# Shaping a nanobody against a pentapeptide repeat protein

Our starting design was a nanobody that laid its CDR3 along a strand of the target, a pentapeptide repeat-containing protein from Tenacibaculum lutimaris. CDR2 rested against a helix, and CDR1 reached a neighbouring loop. Every structure and outcome here came from a model's prediction, not from an experiment.

Target: YTFVANFEDFVIFKDCTFEQKAMFKYSDFEKNTDFSGSKFKGDSTFKYAKFNRGISFKNTLFEEPSTFKYANFKRYVSFENSVFNESAIFKYTDFKDGVSFRNVKFEEDLNIKYTKVSGEFDITGMEVAFDIDSKYTKINGKSFNKHLLKK

Starting nanobody: QVQLVESGGGSVQAGGSLRLSCVASGDTSRIKILGWFRQAPGKEREGVAALLLFIDGTYYADSVKGRFTVSLDNAKNTVYLQMNSLKPEDTALYYCAAAARVIVLPGNRFSYAYWGQGTQVTVSA

The predicted pose of the binder on its target:
Amino acid sequence: YTFVANFEDFVIFKDCTFEQKAMFKYSDFEKNTDFSGSKFKGDSTFKYAKFNRGISFKNTLFEEPSTFKYANFKRYVSFENSVFNESAIFKYTDFKDGVSFRNVKFEEDLNIKYTKVSGEFDITGMEVAFDIDSKYTKINGKSFNKHLLKK
Amino acid sequence: QVQLVESGGGSVQAGGSLRLSCVASGDTSRIKILGWFRQAPGKEREGVAALLLFIDGTYYADSVKGRFTVSLDNAKNTVYLQMNSLKPEDTALYYCAAAARVIVLPGNRFSYAYWGQGTQVTVSA
Repeated sequence: YTFVANFEDFVIFKDCTFEQKAMFKYSDFEKNTDFSGSKFKGDSTFKYAKFNRGISFKNTLFEEPSTFKYANFKRYVSFENSVFNESAIFKYTDFKDGVSFRNVKFEEDLNIKYTKVSGEFDITGMEVAFDIDSKYTKINGKSFNKHLLKK
Repeated sequence: QVQLVESGGGSVQAGGSLRLSCVASGDTSRIKILGWFRQAPGKEREGVAALLLFIDGTYYADSVKGRFTVSLDNAKNTVYLQMNSLKPEDTALYYCAAAARVIVLPGNRFSYAYWGQGTQVTVSA
């Protein structure tokens, strides 16, 4: 099922279970959005989604592949304490006001190729079980390598 | 599982050089980080140098910068630590370590799951 919609008001999916595919492709979220505590049991996509305010994915479980490719986050985003059981794709994702991956577990591949982050980039406690693709990642204008080595 | 075997330790006078080797075997295709650690008697184990393969990066502790060089020979699955201008303070048991998962600790340090038995380096005045 595909949610191609303009959400003009607050979106609250706190502690929800998405039993099937969660398809927010092309969706436009105009107000604050809360997915905290939710479980995505099927594939999930936020490809091309626009988040004009803050969004929380705190304490979220992604059991199947998830993608945020081309998503635009205009305000702060938190994934703190979340678990991605399958591949997680943030390729071409733009975090314009910081992101937290604090204590996030990526149990498969993490793709942050071409990801741009302006502001906070918190990866303390982050775990990646397989590959990280960080080619052309920009963290406040620096490559991922320079960010990790504090150069 | 990954097994690590160090060699190349020994005794040398201050100002001398040694090259440590660490041969990795087993399931080595997924190694993301290769590091060198050392522990002197009565001290806690400390990181010396590392190859951060997942970002093609190299780390050196401040106490060894400019004197030690870490390198990798992929054909031999061997990581080296070239130690030049050795000081008595470098005396320690040197360990090779590897990580197949990237786990980020405070201060952008990393967690290592696989450890060798160590090779002794002794630097006399």

Numbering runs sequentially along each chain, and residues are the binder's unless called the target's. V102 and V104 paired backbones with the target's G125, M126 and V128, while F54 and I55 leaned on target L148. Salt bridges joined R101 to target E107 and E127, and K32 to target D131. Each round made replacements in the parent, the best design up to that point.

## Round 1: K32R and V102F

With K32R and V102F, the complex was predicted to form far less readily. K32 had paired with target D131, and V102 had nestled against target I132. The variant could not be placed reliably. Arginine keeps the charge, so crowding by phenylalanine is plausible, but neither replacement was tested alone.

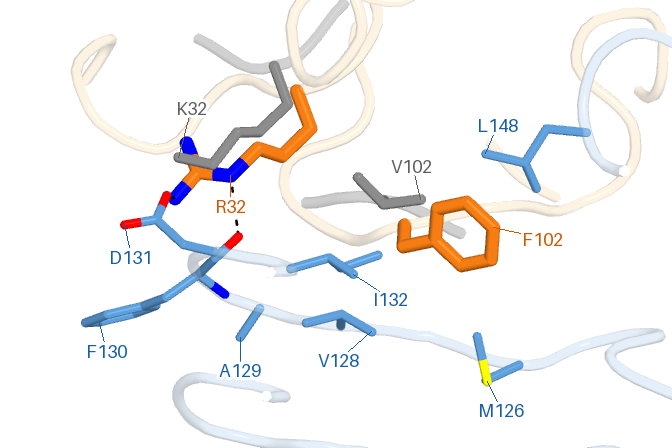
K32R and V102F near target V128, D131 and I132, with old side chains gray, new ones orange and target residues blue. Throughout, dashed lines are the polar contacts of just the one model drawn; a bond that most other predictions lack is treated as absent in the text.

## Round 2: I55G and V102S

For I55G and V102S, the computed verdict was strongly unfavorable. I55 had covered the target's F144, N145 and L148, and V102 its I132. Both replacements removed hydrophobic surface, which may explain why no dependable pose emerged.

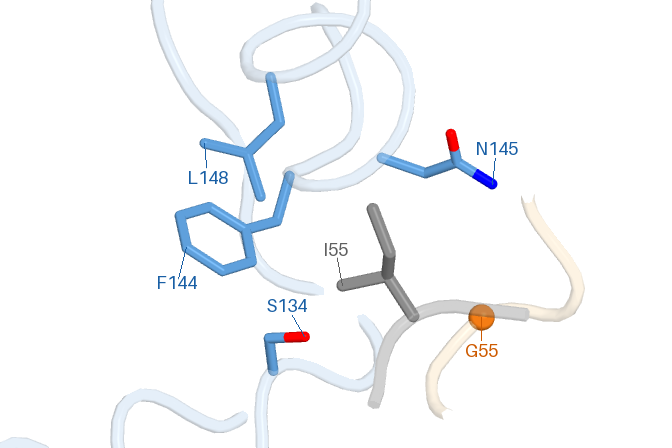
I55G, laid onto the parent's pose, near target F144, N145 and L148.

## Round 3: I103L and N108S

The modelled interaction of the I103L and N108S variant lost much of the parent's strength. I103 had touched target E127, while N108 had met target K150 and hydrogen-bonded to the backbone of target L148. Serine may be too short for that job, though the variant's placement was too uncertain to tell.

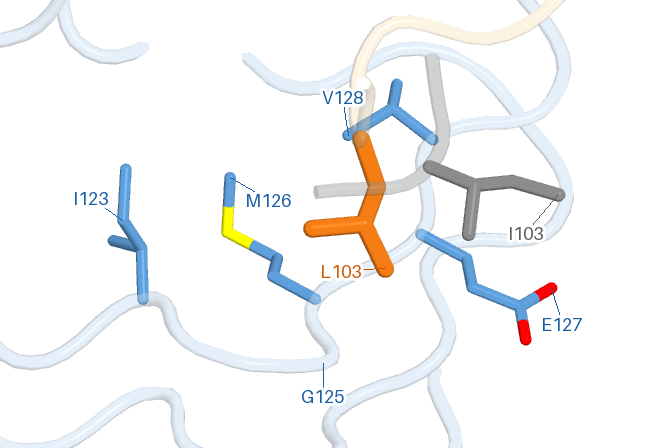
I103L, laid onto the parent's pose, near target G125, M126 and E127.

## Round 4: V104I and N108L

The V104I and N108L variant was predicted to bind better, and became the parent. I104 kept valine's contacts. L108 gave up asparagine's hydrogen bond but reached the target's I123 and H147 as well as its L148 and K150, and G107 gained a backbone hydrogen bond to target K150. Leucine probably suited this largely nonpolar patch, although the replacements came together.

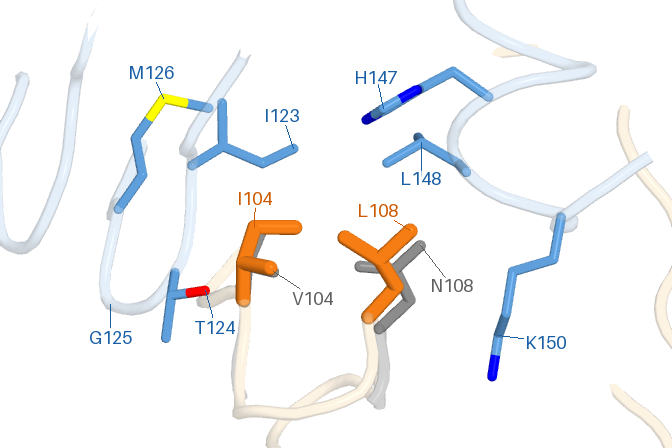
V104I and N108L near target I123, H147, L148 and K150.

## Round 5: I55S and Y59L

With I55S and Y59L present, the binder's hold was expected to loosen greatly. S55 added a hydrogen bond to target N145 but left the target's F144 and L148, and G107 and L108 let go of target K150. L59 settled against target L149, which tyrosine had only grazed, yet that apparently could not cover the losses.

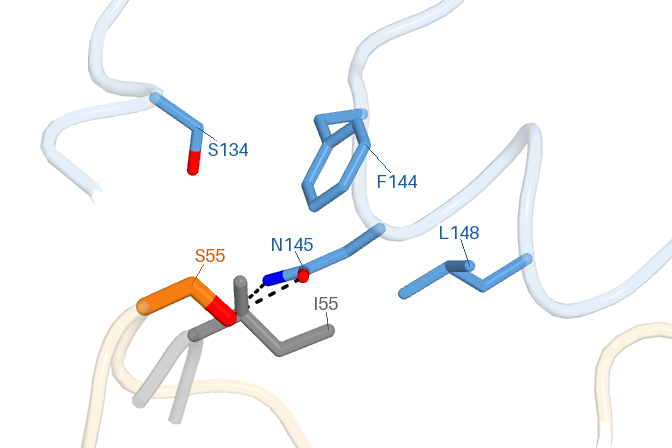
I55S near target F144, N145 and L148.

## Round 6: G107Y and F110T

Once the binder carried G107Y and F110T, the complex was predicted to form much less readily. G107's backbone had bonded to target K150, and F110 had brushed target L148. Perhaps the loop needed glycine's flexibility, but there was no trustworthy pose to inspect.

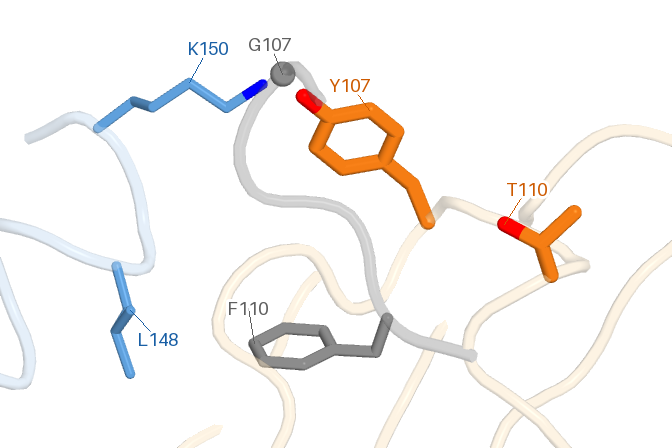
G107Y and F110T, laid onto the parent's pose, near target L148 and K150.

## Round 7: I103L and I104V

Looking at I103L and I104V, the computed verdict was favorable, and both were carried forward. L103 kept contact with target E127 and added target G125, the restored V104 held the same partners, and F110 closed onto target L148. The loop may have fitted more snugly. Notice that this variant differed from round 3's only in having leucine rather than serine at 108, so that position accounted for the gulf between them.

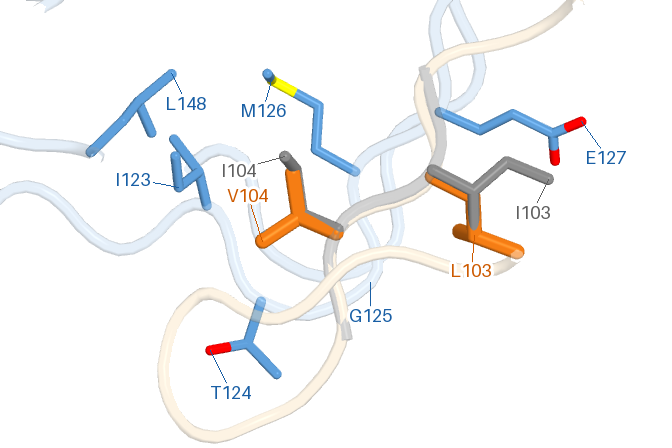
I103L and I104V near target I123, G125, M126 and E127.

## Round 8: L105Q and L108M

The interaction made by the L105Q and L108M variant weakened sharply in the prediction. L105 had only skimmed target T124, and Q105 found no lasting partner. M108 kept most of leucine's contacts but missed target L148, suggesting that shape mattered alongside hydrophobicity.

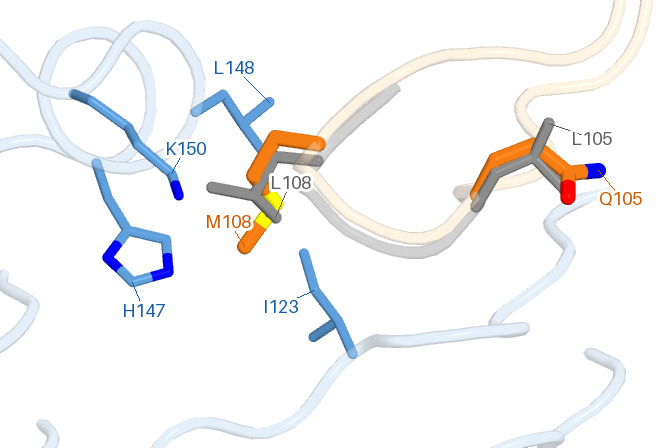
L105Q and L108M, with target I123, H147, L148 and K150.

## Round 9: R30L and L103H

The R30L and L103H variant was predicted to bind worse. R30 had hydrogen-bonded to the backbone of target A129 and lain against target F130; leucine, shorter and lacking a side-chain donor, did neither. H103 retained its neighbours, so the visible loss lay in CDR1, even though K32 now touched target F130.

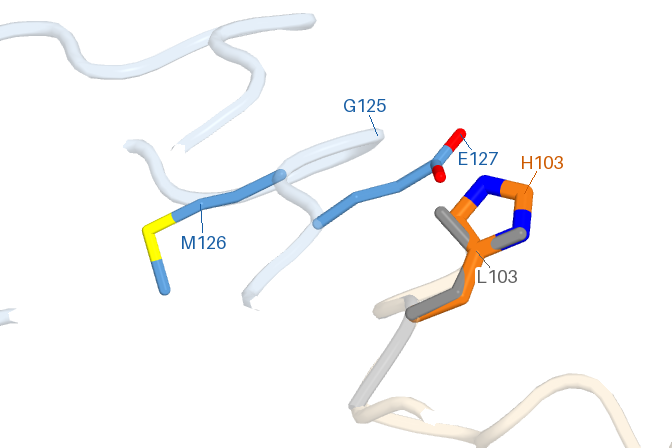
L103H near target G125, M126 and E127.

## Round 10: F54S and G107K

Given F54S and G107K, the modelled hold loosened markedly, and the binder shifted. The ring of F54 had spanned target I132 and L148. S54 instead touched target D131 and bonded to the backbone of target I132. K107 lost glycine's bond to target K150, and I55 left target F144 and N145. New contacts, including F37 and R45 against target K151, seemingly did not compensate.

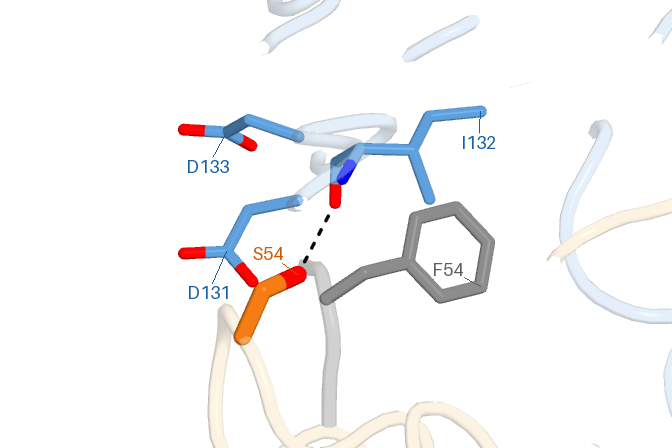
F54S, with the parent laid onto the new pose, near target D131, I132 and D133.

## Round 11: T58L and R101Y

After T58L and R101Y, the complex was expected to form far less readily. Position 58 stayed at the fringe of target L149. Y101 rested on target E127 but, being uncharged, could not reproduce arginine's salt bridges to the target's E107 and E127. That was the likeliest cost.

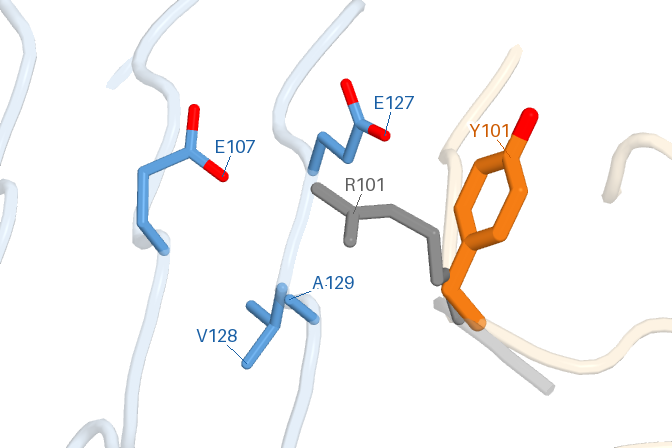
R101Y near target E107, E127 and A129.

## Round 12: R30Y and G107Q

For R30Y and G107Q, the predicted verdict was unfavorable. Q107 preserved the backbone bond to target K150, so that bond did not require glycine. Y30, like leucine earlier, lost the target's A129 and F130, again suggesting that arginine's reach and hydrogen bonding were useful.

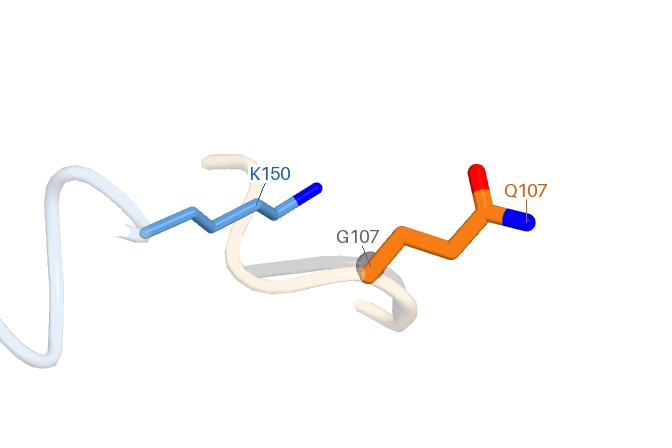
G107Q beside target K150.

## Round 13: P106D and L108G

The computed interaction of the P106D and L108G variant fell far below the parent's in strength. P106 had sat against target T124, which aspartate scarcely reached. G108, without a side chain, kept only a glancing touch on target L148, and the backbone bonds from I55 and G107 disappeared. Lost packing and a floppier loop could both have contributed.

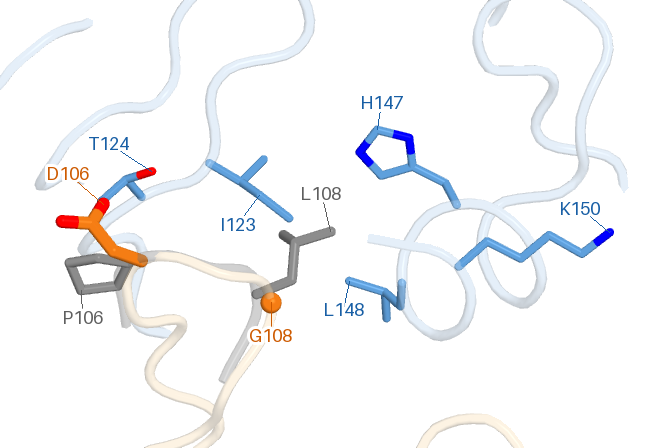
P106D and L108G near target I123, T124, H147 and L148.

## Round 14: I55L and L108Y

The I55L and L108Y variant was predicted to bind far worse. Both residues kept their packing partners, and Y108 even hydrogen-bonded to target H147. However, the backbone bonds from position 55 to target N145 and from G107 to target K150 vanished, and F110 left target L148. The new shapes may have nudged both loops out of place.

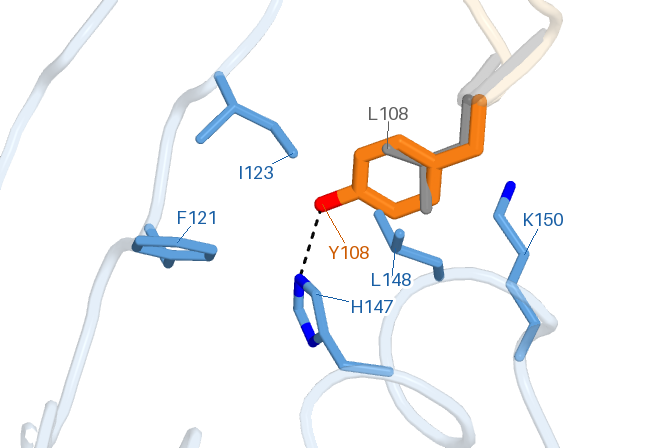
L108Y near target I123, H147, L148 and K150.

## Round 15: L108I and F110Y

With L108I and F110Y in place, the predicted hold loosened greatly. I108 lost the target's I123 and H147, perhaps because isoleucine branches closer to the backbone. Y110 traded packing against target L148 for a hydrogen bond to its backbone, and G107 lost its bond to target K150.

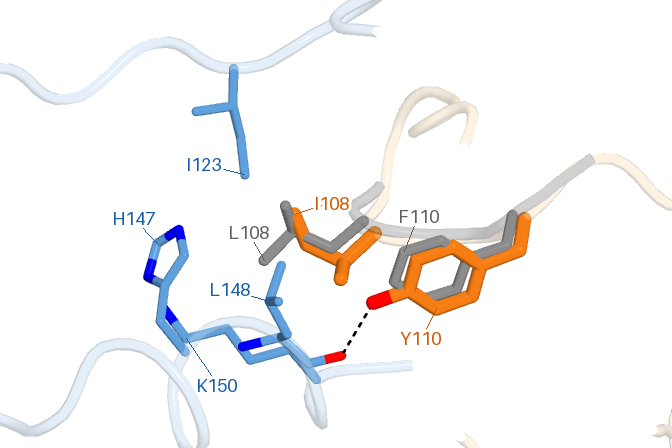
L108I and F110Y near target I123, H147, L148 and K150.

## The resulting design: I103L and N108L

The best design came from round 7. It differed from the start only by I103L and N108L, yet was predicted to bind far better, with a confidently modelled interface.

Final nanobody: QVQLVESGGGSVQAGGSLRLSCVASGDTSRIKILGWFRQAPGKEREGVAALLLFIDGTYYADSVKGRFTVSLDNAKNTVYLQMNSLKPEDTALYYCAAAARVLVLPGLRFSYAYWGQGTQVTVSA

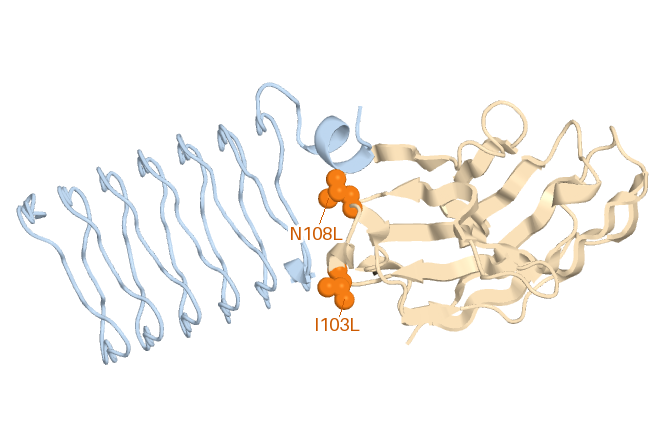
The final complex, with the target pale blue, the binder pale orange, and I103L and N108L as orange spheres.

So what did this target want? The predictions favored a CDR3 paired with the target's strand, with compact valines at 102 and 104 and leucine between them. The clearest preference was for leucine at 108, against the target's I123, H147, L148 and K150. They also favored hydrophobic F54, I55 and F110 around target L148, positive R101 and K32 facing the acidic residues, R30 reaching the target's backbone, and P106 and G107 left in place.

Because replacements came in pairs, most of these assignments remain inferences. Still, the predictions argued against shrinking the hydrophobic anchors, removing the arginines, or trading nonpolar packing for a hydrogen bond, and they warned against assuming that similar side chains are interchangeable at 108.